Designing a minibinder against a Kytococcus tetratricopeptide repeat protein

The surface this binder covers is made of several helices and an adjoining loop on the Tetratrico peptide repeat group 5 domain-containing protein from Kytococcus. The binder is a 63-residue miniprotein, and each variant is built on the best design so far, the current lead. All structures here are modelled, and every effect on binding is a computed judgment of the interface, not a measurement.

Target sequence: MEDEISAGWAGVDQADPTATIEYFRAWRDRDPGSGVLTFELASAYDWAGREQEAIPLYEQAIRSGLAADRDRQARIQLGSSLRNVGHPAEAAEVLRGAVADYPDSGAAVCFLALALAELGEGREATGRLITLVTERQVDDDVADYRRPLSAYAQELWAEGG

Starting binder sequence: MTPAEKVKNAYQFYWWSGWSGSAAKAVVYAVKQSGLTVEEAKAHLSEDFEPDEEILELLEEAS

The predicted pose of the binder on its target:
């Protein structure tokens, strides 16, 4: 199964993101109870910019009981999607849970801070980010989200500025 | 697509996505299926990108 998942992402076509959605939908149709395939299908919708459709699939995958690595990713990506569709309070709730369960995830802290900023909770957001920086967690997943986090940070500075 | 183009496509997805280890695994998968050696794949990737140390290390471990 992992090879088939890797094949789907290796074959991604930026000009036709629907093909990736259909690839993972076809695999999920063969095993509709699979949390892993539900997560990958959610990610395909997310990649295509269809976050509203990804959200219920992320929630379903999380409810199914994902292994820790995918569970962490699903919660971060669910929170990011919720924030992007205008639900920052729900995003913060999901991401607080992710931070609590995955305290070594710097990415979860970063995405939580983005949601908190939209809620006007800048003091908490700032405190959490300063703590992340000063604790010097070397081996975390921030690098896995470097491009989107950098883009979101630039958007904040442009709006503030 | 040629084998080198498939490897570059997978790497571009990894670089732009930044979402999961699945994207890194997709790069490893694409190199394995390409018939390229790890050195050939690195050379092709370096034509268009500055491959990060993590992906280069994963490619070596998978070889």
């Amino acid at each position: 199964m992992e090879d088939e998942i890797s094949a789907g992402w290796a074959g991604v076509d930026q000009a036709d993101p629907t093909a990736t959605i259909e690839y993972f939908r076809a695999w999920r149709d063969r095993d509709p109870g699979s949390g892993v395939l539900t997560f990958e299908l959610a990610s395909a919708y997310d990649w295509a910019g269809r976050e509203q459709e990804a959200i219920p699939l992320y929630e379903q995958a999380i409810r199914s009981g994902l292994a820790a690595d995918r569970d962490r990713q699903a919660r971060i990506q669910l929170g990011s999607s919720l924030r992007n569709v205008g639900h920052p309070a729900e995003a913060a709730e999901v991401l607080r849970g992710a931070v609590a369960d995955y305290p070594d995830s710097g990415a979860a802290v970063c995405f939580l801070a983005l949601a908190l900023a939209e809620l006007g909770e800048g003091r908490e957001a700032t405190g959490r980010l300063i703590t992340l920086v000063t604790e010097r967690q070397v081996d975390d997943d921030v690098a896995d989200y470097r491009r989107p986090l950098s883009a979101y940070a630039q958007e904040l500075w442009a709006e503030g500025g | 697509m040629t084998p080198a183009e498939k490897v570059k496509n997978a790497y571009q997805f990894y670089w732009w996505s930044g979402w999961s280890g699945s994207a890194a695994k997709a790069v490893v998968y694409a190199v394995k299926q390409s018939g390229l050696t790890v050195e050939e794949a690195k050379a092709h990737l370096s034509e268009d990108f500055e491959p990060d140390e993590e992906i280069l290390e994963l490619l070596e471990e998978a070889s």

The first variant is F13Y+Y29L, with one substitution in each of the binder's first two helices. The starting design has no reliable placement on the target, so the old residues have no contacts to read. The verdict is greatly improved predicted binding. Y13 lies against target W9 and W47 and hydrogen-bonds to W9, while L29 covers target A7 and A10. The added hydroxyl may anchor the ring, and leucine may suit the small alanine patch, but neither can take sole credit. This variant becomes the current lead.

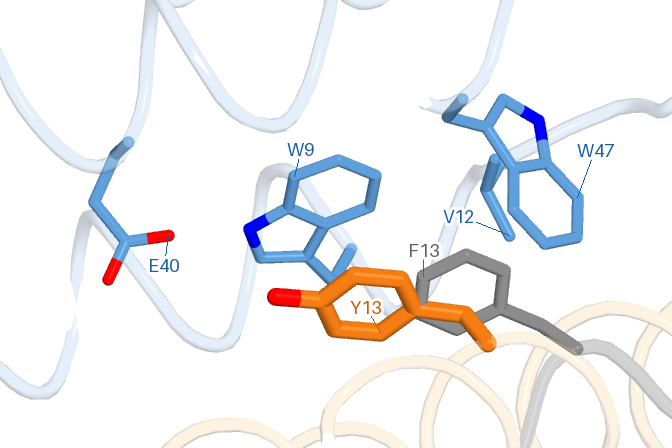
F13Y beside target W9, V12, E40 and W47, with the old side chain gray, the new one orange and target residues blue. Here and below, any dashes link polar atoms that lie close in one sampled model; a bond that most other predictions lack is treated as absent in the text.

Q12R replaces a glutamine that hydrogen-bonds to target Q14 and rests against target W47. The modelled interaction keeps roughly the strength of the current lead. Arginine retains both contacts and also leans on Q14, so it seems to do much the same job. The lead keeps Q12.

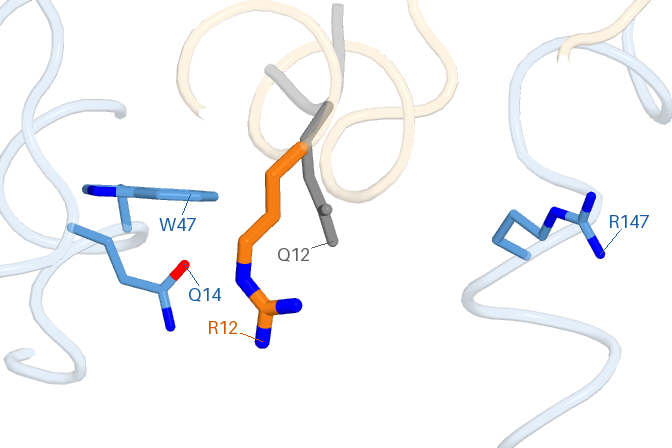
Q12R with target Q14, W47 and R147.

A30W changes an alanine that sits against target A10. Here's the takeaway: predicted binding deteriorates sharply. The binder loses its well-defined placement, probably because an indole ring cannot fit where a methyl group meets the target helix. A30 stays.

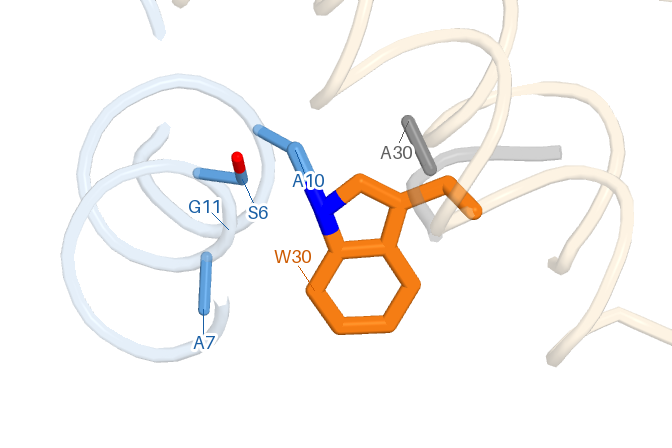
A30W with target S6, A7, A10 and G11.

Y13A+S22V alters the tyrosine on target W9 and W47, and a serine that hydrogen-bonds to target E2 and has a backbone hydrogen bond with target S6. With this pair in place, the target is predicted to be engaged far worse than by the current lead. No dependable complex emerges. Losing the ring, the serine hydroxyl or both could be responsible, and neither change is kept.

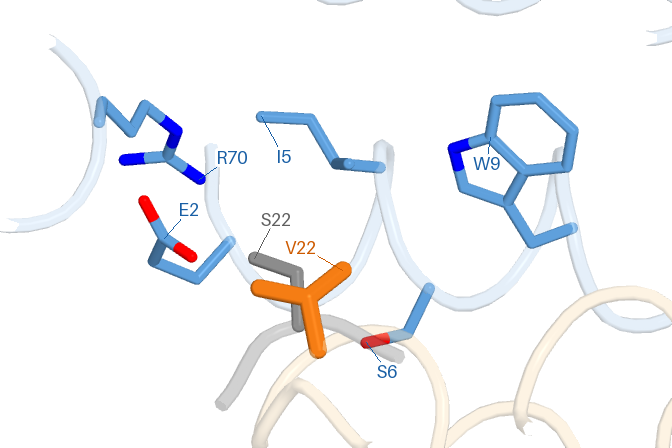
S22V with target E2, S6, W9 and R70.

Q12W+Y13F changes the neighbors that hydrogen-bond to target Q14 and W9, respectively, and share target W47. The verdict is reduced predicted binding, so the lead stands. Both new rings touch the same partners, but both hydrogen bonds disappear, and binder W19 stops resting on target D144. Those polar links probably add something that packing alone does not.

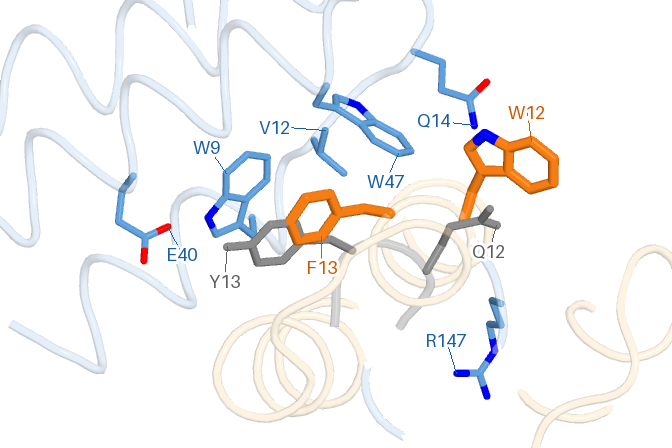
Q12W and Y13F with target W9, Q14 and W47.

M1F+Q12N replaces the methionine against target D13 and the glutamine on target Q14 and W47. The computed interaction loses much of its strength against the current lead, and the pair is dropped. The binder's position becomes uncertain. Asparagine may be too short to reach Q14, though the phenylalanine could equally be at fault.

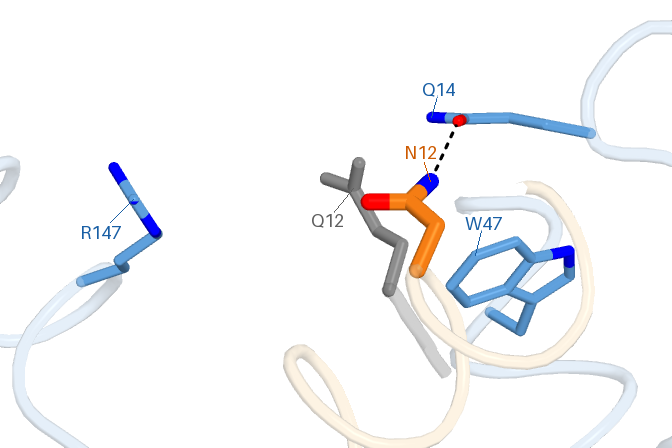
Q12N with target Q14, W47 and R147.

K6V+W16L changes a lysine that hydrogen-bonds to the backbone of target A10 and a tryptophan lying across target S43, D46 and W47. The takeaway is that predicted binding deteriorates badly, leaving no clear docking arrangement. Valine's side chain cannot donate that hydrogen bond, and leucine covers less surface than tryptophan, so either could matter. The lead is unchanged.

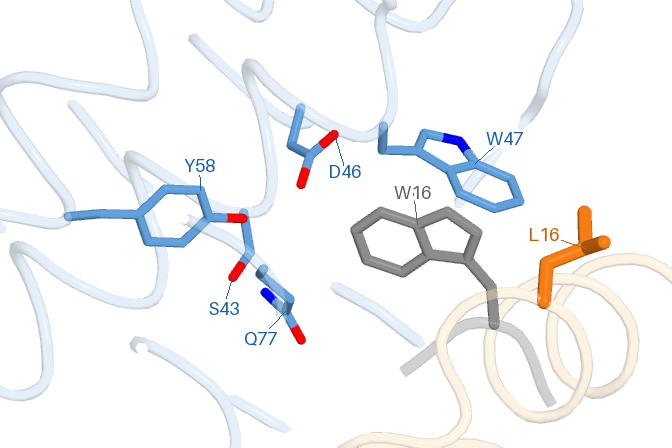
W16L with target S43, D46, W47 and Q77.

K6Y+A30G alters two residues that meet target A10, one by hydrogen bonding and one by packing. With these in place, the target is engaged far worse in the prediction. The binder finds no settled position, and both changes are discarded. Tyrosine may not reproduce lysine's link to the backbone, while glycine removes a methyl contact and tends to loosen helices.

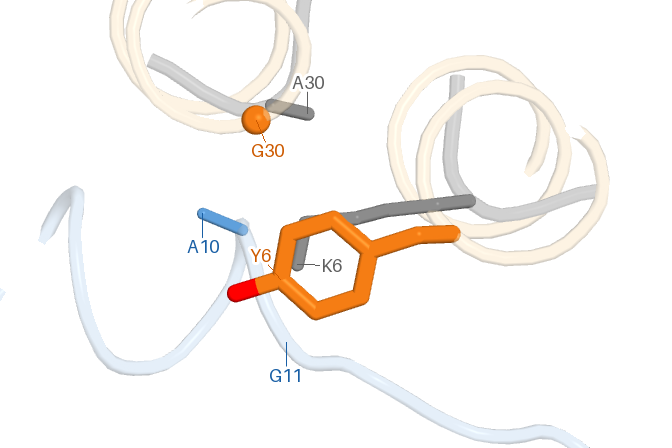
K6Y and A30G with target A10 and G11.

Q12M+W19D replaces the glutamine on target Q14 and W47, and a loop tryptophan that touches and hydrogen-bonds to target D144. The verdict is essentially unchanged predicted binding. M12 lies against Q14 and W47 without a hydrogen bond, and D19 brings a negative charge up against the negative D144. The contacts do not explain why this costs so little. The lead remains as it is.

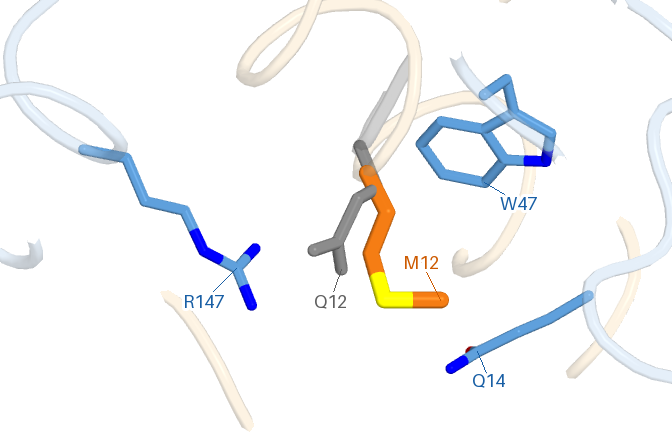
Q12M with target Q14, W47 and R147.

N9Q+A26L changes an asparagine against target V12 and an alanine nestled among target S6, W9 and A10. The modelled interaction is far weaker than that of the current lead, with no trustworthy placement. Leucine plausibly crowds the target helix, although this pair alone cannot assign blame. Neither substitution is carried forward.

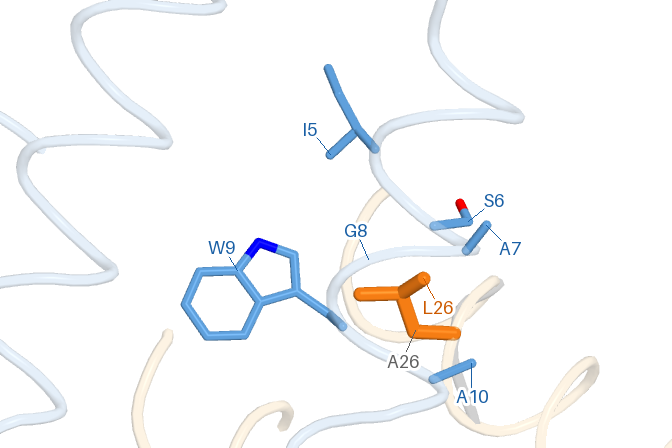
A26L, laid onto the earlier design's pose, with target S6, W9 and A10.

N9Q now appears alone, lengthening the side chain on target V12 by one methylene. Here's the takeaway: predicted binding deteriorates, so N9 stays. Glutamine keeps V12, reaches target D13 and hydrogen-bonds to the backbone of target Q14, so the contacts do not account for the decline. The loss is smaller than with N9Q+A26L, suggesting that A26L does harm of its own.

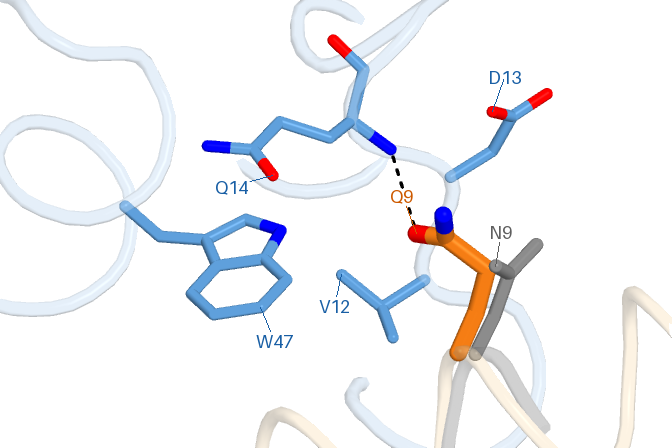
N9Q with target V12, D13, Q14 and W47.

S20T+L29D alters a loop serine that grazes target Q73 and the leucine over target A7 and A10. With this pair in place, predicted engagement is far worse than for the current lead, which is retained. No reliable binding mode remains. Burying a carboxylate against two alanines is a likely cost, though threonine may contribute.

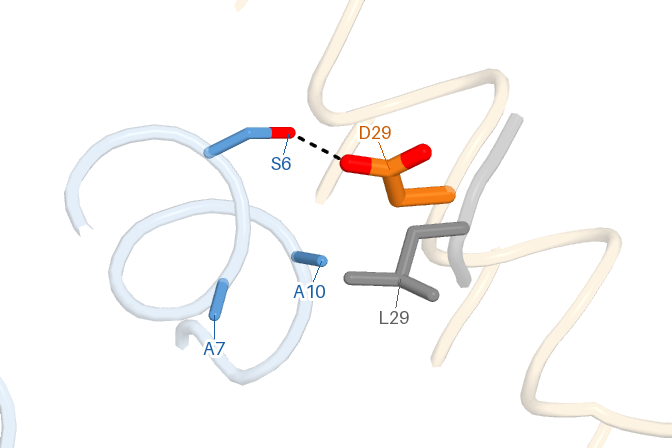
L29D with target S6, A7 and A10.

A10I+Q33S changes the binder's own A10, which lightly brushes target W9, A10 and V12, and its Q33, which just reaches target A10. The verdict is greatly reduced predicted binding, and the pair is set aside. The complex is no longer well defined. A lightly touching alanine may still have no room to grow, although Q33S is not ruled out.

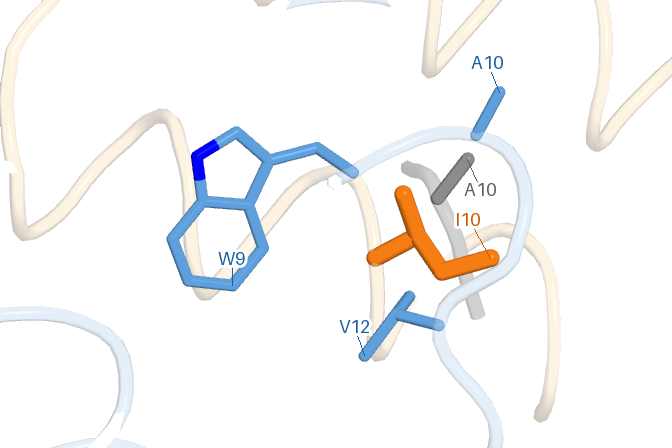
Binder A10I with target W9, A10 and V12.

A10F+A26I replaces that same binder alanine and the one among target S6, W9 and A10. The computed interaction loses a great deal of strength against the current lead, and the binder has no convincing placement. Bulk at these sites probably holds the helices away from the target. Both alanines stay.

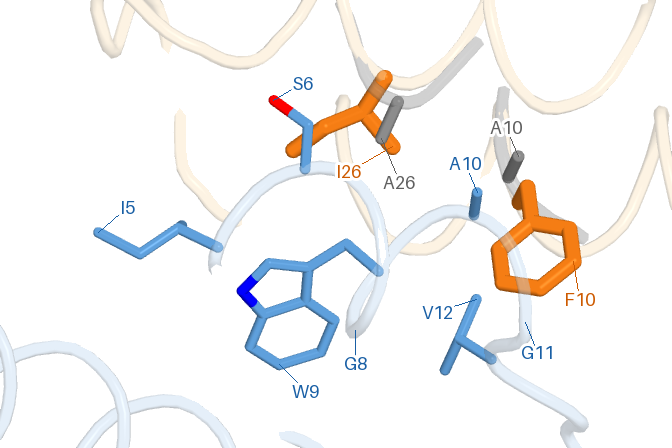
Binder A10F and A26I, laid onto the earlier design's pose, with target S6, W9, A10 and V12.

Q12R+W19K changes the glutamine on target Q14 and W47 and the tryptophan bonded to target D144. The takeaway is that predicted binding improves. R12 hydrogen-bonds to Q14, K19 rests against D144, and binder W15 loses contact with target R146. Since Q12R alone is neutral, the gain points to W19K, at least alongside arginine. Attraction to D144 is plausible, but the tolerated aspartate in Q12M+W19D suggests that charge is only part of the story. This variant becomes the current lead.

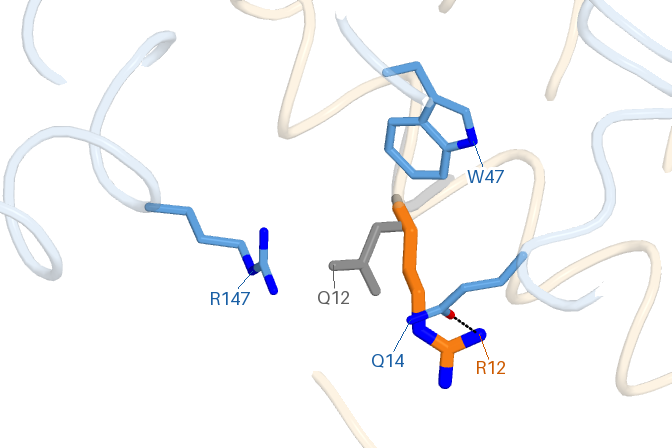
Q12R with target Q14, W47 and R147.

W15L replaces a tryptophan lying against target R147. With W15L in place, the target is predicted to be engaged better than by the current lead. Leucine only skims target D144, so the contacts offer no clear reason. It may favor the helix or relieve crowding at the rim. The substitution is kept.

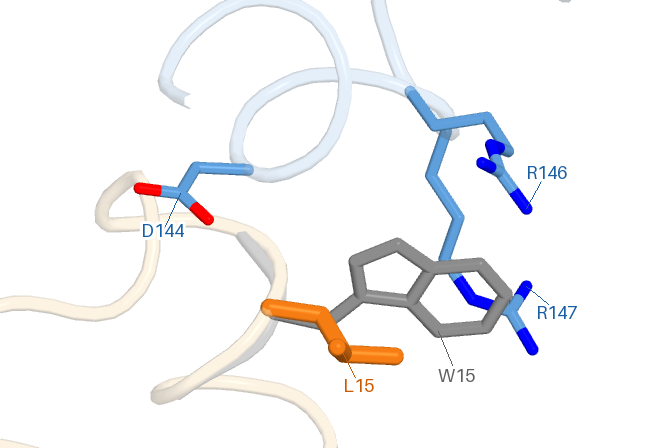
W15L with target D144, R146 and R147.

The best design overall carries Q12R+F13Y+W15L+W19K+Y29L. It has a confidently modelled interface and is predicted to bind far better than the start.

Final binder sequence: MTPAEKVKNAYRYYLWSGKSGSAAKAVVLAVKQSGLTVEEAKAHLSEDFEPDEEILELLEEAS

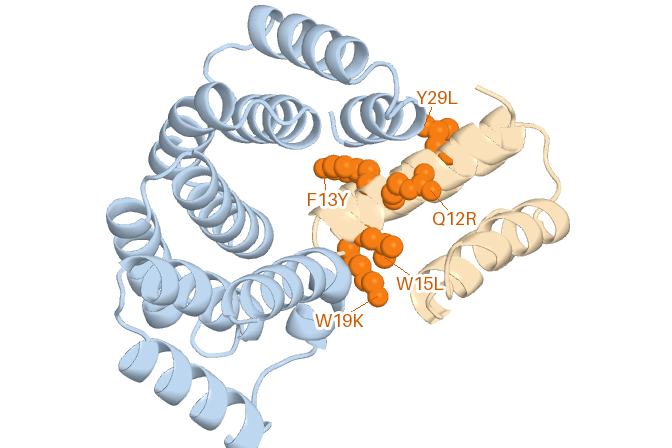
The final complex, with the target pale blue, the binder pale orange and side chains that differ from the start as orange spheres.

The predictions favor an aromatic center on the binder's first helix, with Y13 against target W9 and W47, and W16 across target S43, D46, W47 and Q77. The hydrogen bond from Y13 is absent in the final model, so its ring is the more consistent feature. Facing the target's first helix, they favor alanines at binder positions 10, 26 and 30 and a nonpolar leucine at 29. Around this center, binder K6 hydrogen-bonds to the backbone of target A10, S22 to target E2 and R70, and R12 to target Q14, while the short N9 fits against target V12. Near target D144, lysine at 19 and leucine at 15 are preferred over tryptophans.

The changes to avoid are bulk at the three alanines, a charge at 29, a longer amide at 9 and smaller side chains at 13 or 16. Of these, only A30W and N9Q are tested alone, so the other cautions are inferences from paired substitutions.